User: How does an antibody grip a surface where long, positively charged side chains lie among greasy ones? The target is a NETI motif-containing protein from Bacillales, possibly just one domain of it.

Target: MRKRKEKQSDQPLKKKFIVGDHETLTQCLERMKREGYTPVRRTEKPIFRETSKGPACIGSQCILEGRRMP

Starting antibody Fv: VH: EVQLQQSGPELVKPGASVKISCKASGYTFTSHLINWVKQSPEKSLEWIGEMLPSLEYVTYNQNFKAKATLTVDQSSSTAYMQLKSLTSEDSAVYYCAREGYDDDSDEFKGFDVWGTGTTVTVSS VL: DIQMTQSPASLSASVGATVTITCRTSENIENQLAWYQQRQGKSPQLLVYAASNLADGVPSRFSGSGSGTQYSLKINSLQSEDVARYYCQHGGSAPPTFGGGTQLEIK

Co-folded model of the target and the binder:
Amino acid sequence: MRKRKEKQSDQPLKKKFIVGDHETLTQCLERMKREGYTPVRRTEKPIFRETSKGPACIGSQCILEGRRMP
Amino acid sequence: EVQLQQSGPELVKPGASVKISCKASGYTFTSHLINWVKQSPEKSLEWIGEMLPSLEYVTYNQNFKAKATLTVDQSSSTAYMQLKSLTSEDSAVYYCAREGYDDDSDEFKGFDVWGTGTTVTVSS
Amino acid sequence: DIQMTQSPASLSASVGATVTITCRTSENIENQLAWYQQRQGKSPQLLVYAASNLADGVPSRFSGSGSGTQYSLKINSLQSEDVARYYCQHGGSAPPTFGGGTQLEIK
């Protein structure tokens, strides 16, 4: 097996993955694993847009934080 | 006051299974990883795995994949570890531990709260 | 897996002394290192995280330092309650691994 030290030194220790509009939570987790990360935190951020009646919540963004795997 | 209260000592026979509980209090259970650690005289401290309760997502140490199963009950803020097919080599003190977290930092925060420990003794 | 080599395995020092425990890693862990104290019969307690940050409630006579593959825990003005076993741990990647421990005694 090739040494992974050089490739691992080029990757950040932690990385945020935004769950895409056309992506399930499970699909995002699989994408994280393929990129060499495991999830360490889940955050939901509300999304607001300015309207004529002030800011309105139009949805939420799910963000998964990953820790680099060896 | 953040606490991790573990279930009491277990004396079991070889081949049996045991399920250790770790009840969290004093913080939002789903906001932190729960880690499990084995402490034995011969190998000192060994990481068994981590559980992210908000996703019920588990990452195991390869050496423990066939031995341990990590679960949670989010409604009771309790983490569990089941150990199966016990042998004398599984006799140890087992800890659950919360991994620290800070919104503004990517740093490893360590295991900032440790459980009370559960002694498992496998009789020969 | 990242190998964590802790030294010395045991040490003995007088009250008031300064002691240093070292932790060498088999590869660069980018300061993702913690130190723990475990008193006899008790659970471990976090002393230092991210190599040099003192955990809440830990006396300022404890300090961590180092980078890359070499890290140290220093205890100034050693006190009798510091009798314990000390462990380093990396947590930058899975699996997080621990050093073998250092037993500290008062002579």

Expert: It has to accommodate the charges while covering the hydrocarbon between them. Initially, heavy-chain Leu33, Leu52 and Leu55 cover the target's Pro39–Arg42 strand, heavy-chain Glu50 and Glu99 pair with target Arg67, and the light chain reaches target Leu13, Arg68 and Pro70. Numbering is sequential along each chain. All structures and effects here are computed by comparing predicted interfaces, not measured.

User: Is the heavy-chain Glu107→Asn variant, in CDR-H3, a weaker or stronger partner for the target?

Expert: Stronger, the prediction suggests. Glu107 grazes target Lys14, whereas Asn brushes Leu13. Light-chain Ser93 gains contact with target Pro70, and heavy-chain Tyr57 loses Leu29. Heavy-chain Asp106 also no longer sits near the target's like-charged Glu65, so reduced repulsion may explain the gain. This becomes the working design.

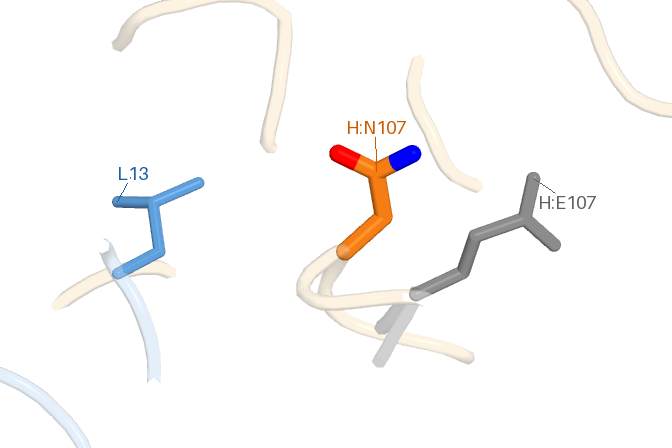
Heavy-chain Glu107→Asn near target Leu13, with the old side chain gray, the new one orange and target residues blue. Throughout, dashed lines are the polar contacts of just the one model drawn; only those that persist from model to model count as bonds in the text.

User: Describe the change in predicted affinity from heavy-chain Leu55→Phe, in CDR-H2.

Expert: Predicted affinity falls sharply. Leu55 nestles against target Leu25, Pro39 and Arg42, but with Phe the model cannot place the antibody reliably. A broad, rigid ring probably overfills a space suited to leucine, so Leu stays.

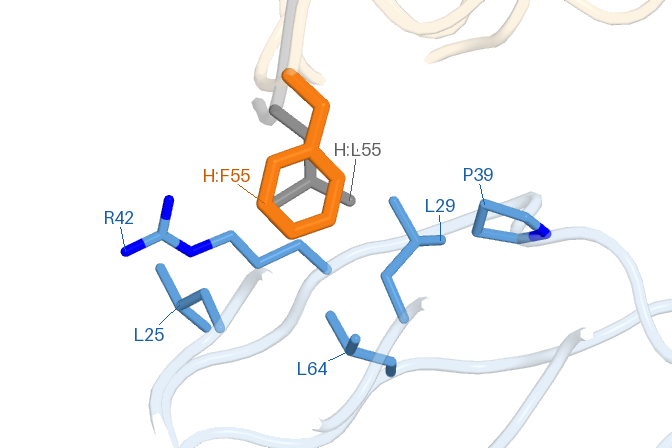
Heavy-chain Leu55→Phe with target Leu25, Leu29, Pro39, Arg42 and Leu64.

User: What's the binding outcome of light-chain Pro96→Phe, in CDR-L3?

Expert: A predicted improvement. Pro makes no lasting contact, while Phe lies against target Arg67. An aromatic face suits arginine's flat, charged end, which plausibly outweighs the loss of heavy-chain Glu99's salt bridge to that residue. The working design takes Phe96.

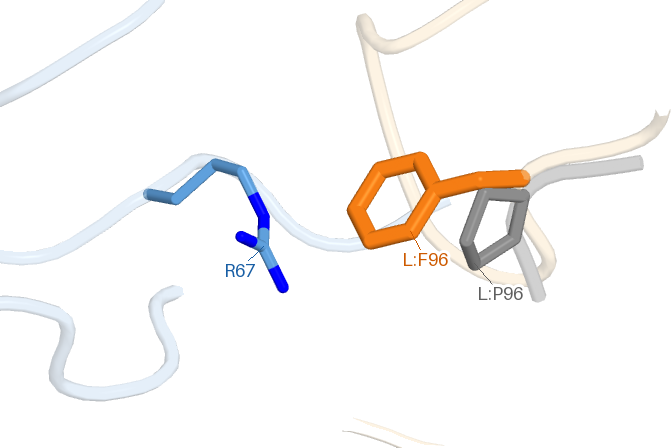
Light-chain Pro96→Phe beside target Arg67.

User: Does heavy-chain Tyr57→Phe, in CDR-H2, make a weaker or stronger partner?

Expert: Apparently neither, in the model. Both rings rest on target Pro39, suggesting that the hydroxyl adds little. The working design is unchanged.

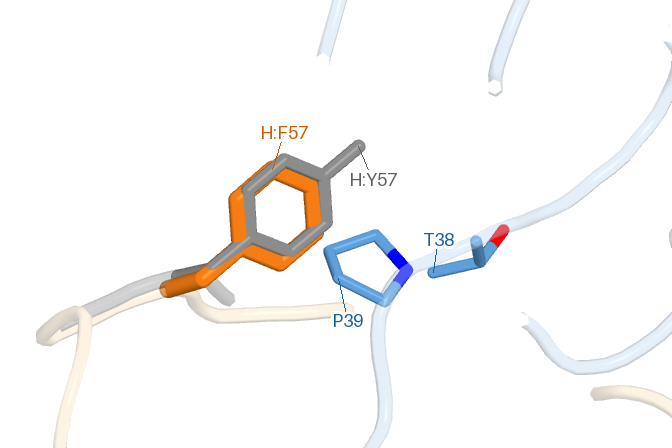
Heavy-chain Tyr57→Phe beside target Thr38 and Pro39.

User: How does predicted affinity respond to light-chain Gln32→Glu, in CDR-L1?

Expert: It drops steeply. Both side chains touch target Leu13, and heavy-chain Glu99 even regains its salt bridge to Arg67. The likely cost is a charge beside leucine, where it sheds water without finding a partner. Gln stays.

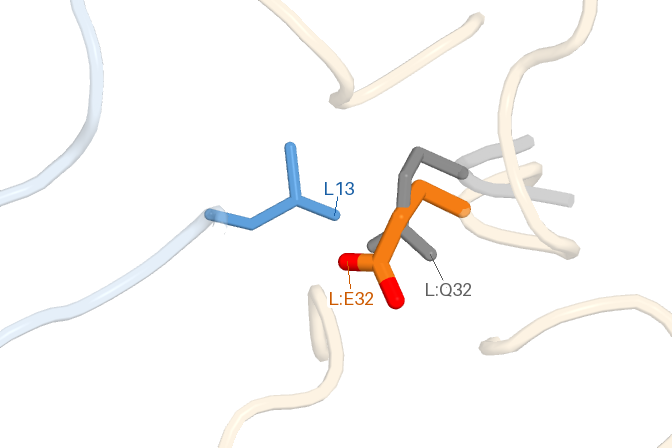
Light-chain Gln32→Glu beside target Leu13.

User: What comes of heavy-chain Asp103→Tyr, in CDR-H3?

Expert: A reduction in predicted binding. Asp has no persistent contact, whereas Tyr reaches target Lys16. Heavy-chain Tyr101 also meets target Glu65, and heavy-chain Glu99 pairs with Arg67 again. These added contacts don't explain the decline, though losing an acid near a basic target might. Asp is retained.

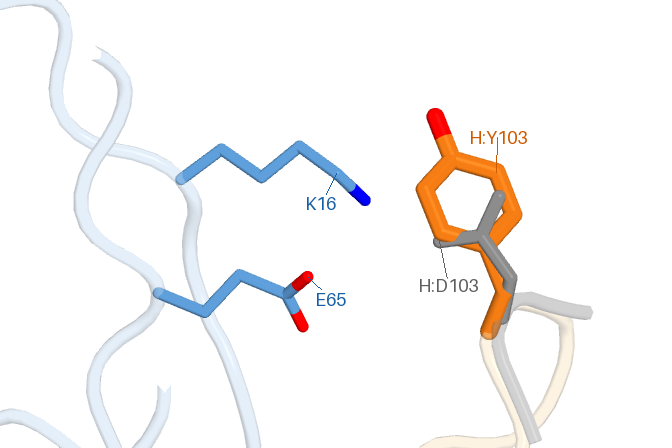
Heavy-chain Asp103→Tyr with target Lys16 and Glu65.

User: Is the heavy-chain Leu33→Lys variant, in CDR-H1, weaker or stronger?

Expert: Far weaker, by prediction. Leu33 covers target Val40, and with Lys no dependable arrangement of the complex emerges. The mutation presumably forces a positive charge into a greasy contact on an already positive surface. Leu stays.

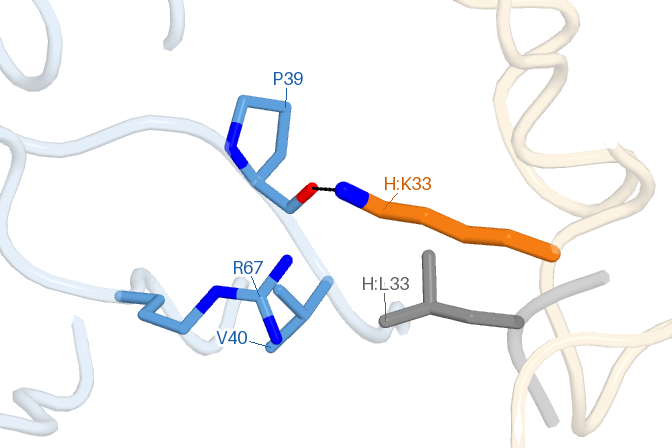
Heavy-chain Leu33→Lys with target Pro39, Val40 and Arg67.

User: Describe the effect of light-chain Ser93→Phe, in CDR-L3.

Expert: Predicted affinity holds steady. Ser already touches target Pro70, and the larger ring finds no further partner. Elsewhere, heavy-chain Glu99 recovers its bridge to target Arg67 while heavy-chain Asp106 again approaches Glu65, effects that may cancel. Ser remains.

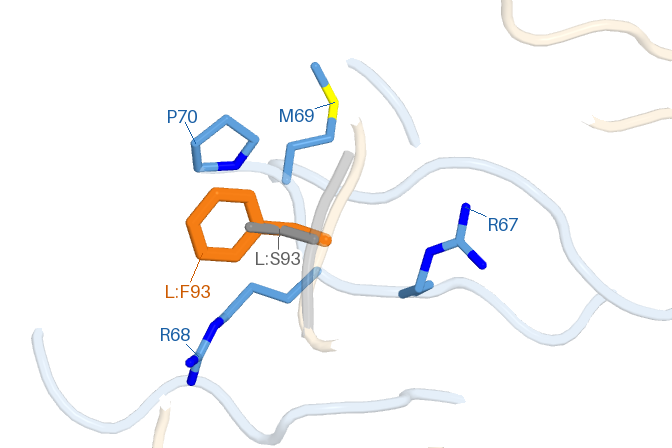
Light-chain Ser93→Phe with target Arg67, Arg68, Met69 and Pro70.

User: What's the outcome of heavy-chain Tyr57→Phe together with light-chain Gly92→Leu, in CDR-L3?

Expert: An improvement in predicted binding. Phe57 keeps the contact with target Pro39. Gly92 skims target Arg67 and Arg68, and Leu extends that light touch to Leu13. Since Tyr57→Phe alone is neutral, Leu92 is the likelier contributor, perhaps by filling a gap with hydrocarbon, though it is not tested alone. Both enter the working design.

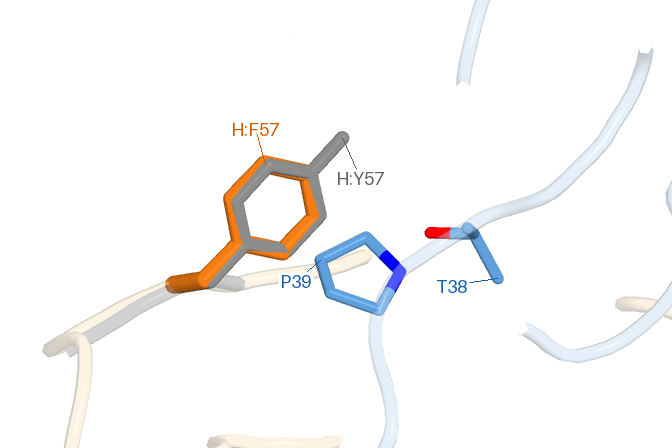
Heavy-chain Tyr57→Phe, one of the paired mutations, beside target Thr38 and Pro39.

User: Does heavy-chain Asp102→Ser, in CDR-H3, weaken or strengthen the pairing?

Expert: Neither, as modelled. Asp and Ser both lack a stable contact with the target, so this charge seems dispensable. The mutation is not carried forward.

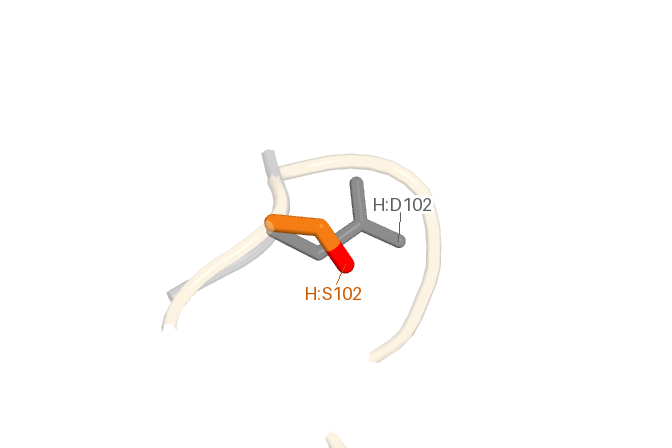
Heavy-chain Asp102→Ser, with no target residue close enough to draw.

User: What happens to predicted affinity with heavy-chain Leu33→Ala plus Tyr101→Phe, in CDR-H1 and CDR-H3?

Expert: It falls a long way. Leu33 and Tyr101 lie against neighboring target residues, Val40 and Arg41, and the double variant yields no trustworthy complex. Ala could leave a cavity, while Phe lacks a hydroxyl for hydrogen bonding. Their effects cannot be separated, and neither is kept.

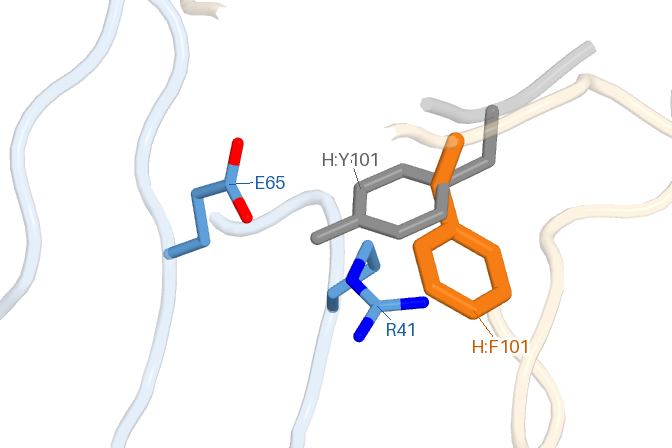
Heavy-chain Tyr101→Phe, one of the paired mutations, with target Arg41 and Glu65.

User: What's the binding outcome of heavy-chain Ser31→Asp with light-chain Asn31→Gly, each in its chain's first CDR?

Expert: No meaningful shift is predicted. Asp keeps Ser's backbone hydrogen bond to target Arg41 and adds packing and a salt bridge there. Light-chain position 31 has no regular contact either way. Water may compete with the new ion pair, leaving little net gain. Neither mutation is adopted.

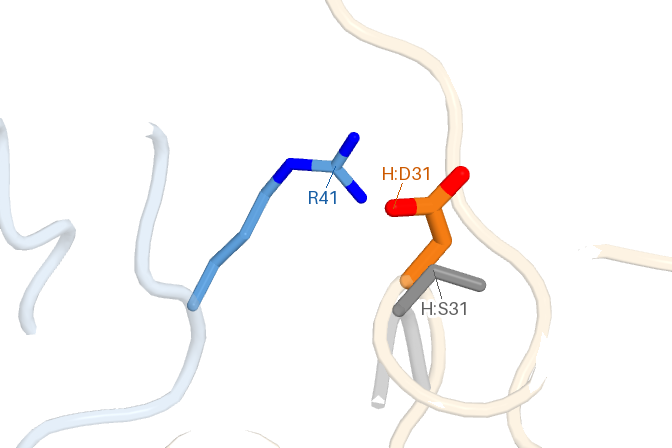
Heavy-chain Ser31→Asp, one of the paired mutations, beside target Arg41.

User: Is the heavy-chain Ser54→Glu variant, in CDR-H2, a weaker or stronger partner?

Expert: Weaker, it appears from the model. Glu touches target Arg42 as Ser does, but forms no salt bridge. Heavy-chain Leu55 meanwhile loses target Leu25 and Pro39, suggesting that the longer side chain disturbs the loop's fit. Heavy-chain Glu99's bridge to Arg67 returns, evidently without compensating. Ser stays.

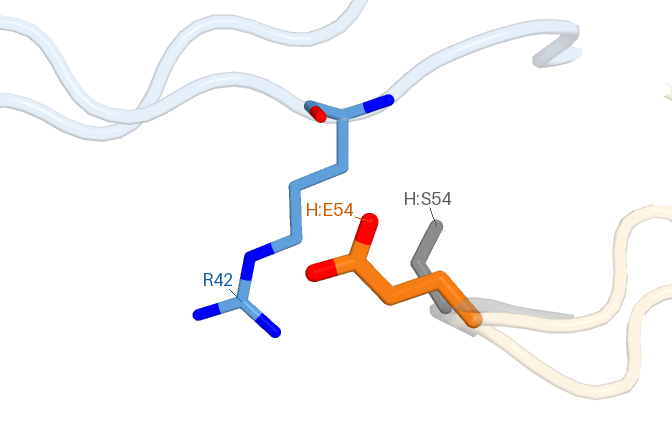
Heavy-chain Ser54→Glu beside target Arg42.

User: Describe the change from heavy-chain Ser31→Asp alone.

Expert: Predicted affinity stays about level. The backbone hydrogen bond to target Arg41 persists, this time without a salt bridge. That fits a position working through its main chain, which either residue supplies. The working design keeps Ser.

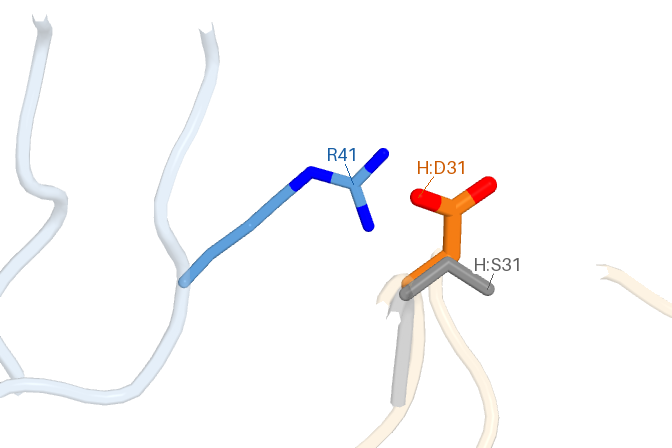
Heavy-chain Ser31→Asp beside target Arg41.

User: What results from heavy-chain Ser31→Asp combined with light-chain Gln32→Glu?

Expert: A predicted reduction. Asp31 preserves the backbone bond to target Arg41, and Glu32 still touches Leu13. Asp31 alone is neutral and Glu32 hurts an earlier working design, so the charge beside leucine is again the probable cause. Both are left out.

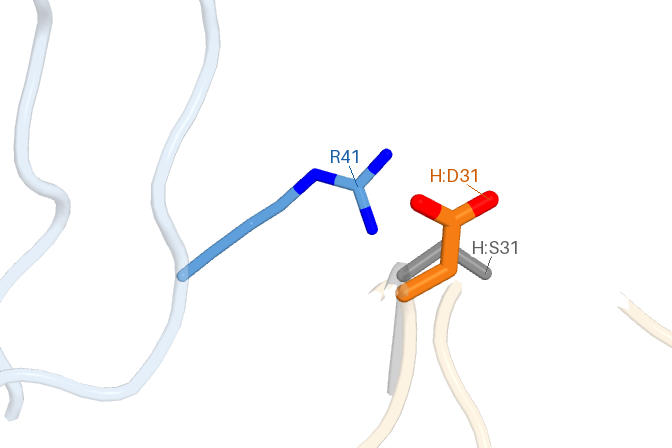
Heavy-chain Ser31→Asp, one of the paired mutations, beside target Arg41.

User: Which design comes out best overall?

Expert: The one carrying heavy-chain Tyr57→Phe and Glu107→Asn with light-chain Gly92→Leu and Pro96→Phe. Its predicted binding is far better than the starting antibody's, although confidence in the modelled interface is only moderate.

Final design: VH: EVQLQQSGPELVKPGASVKISCKASGYTFTSHLINWVKQSPEKSLEWIGEMLPSLEFVTYNQNFKAKATLTVDQSSSTAYMQLKSLTSEDSAVYYCAREGYDDDSDNFKGFDVWGTGTTVTVSS VL: DIQMTQSPASLSASVGATVTITCRTSENIENQLAWYQQRQGKSPQLLVYAASNLADGVPSRFSGSGSGTQYSLKINSLQSEDVARYYCQHGLSAPFTFGGGTQLEIK

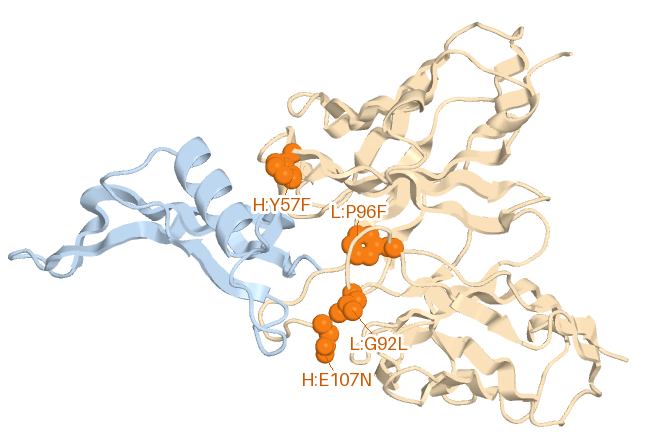
The whole final complex, with the target pale blue, the antibody pale orange and side chains that differ from the start as orange spheres.

User: What does this target want from a binder?

Expert: The predictions favor a snug hydrophobic cover over its Pro39–Arg42 strand: leucines at heavy-chain 33, 52 and 55, small Ser at 54, and either Tyr or Phe at 57. Target Arg41 is held by heavy-chain Tyr101 and the backbone of position 31. Target Arg67 suits an acid, heavy-chain Glu50, together with a ring, light-chain Phe96. Light-chain Glu30 pairs with target Arg68, and heavy-chain Asp106 holds Lys14. Around target Leu13, the favored residues are uncharged: light-chain Gln32, heavy-chain Asn107 and probably light-chain Leu92.

The predictions disfavor a ring at heavy-chain 55, Lys at heavy-chain 33, Tyr at heavy-chain 103, and Glu at heavy-chain 54 or light-chain 32. Although the target is basic, no added acid improves predicted binding, so preserving the close fit appears to matter more than supplying extra negative charge.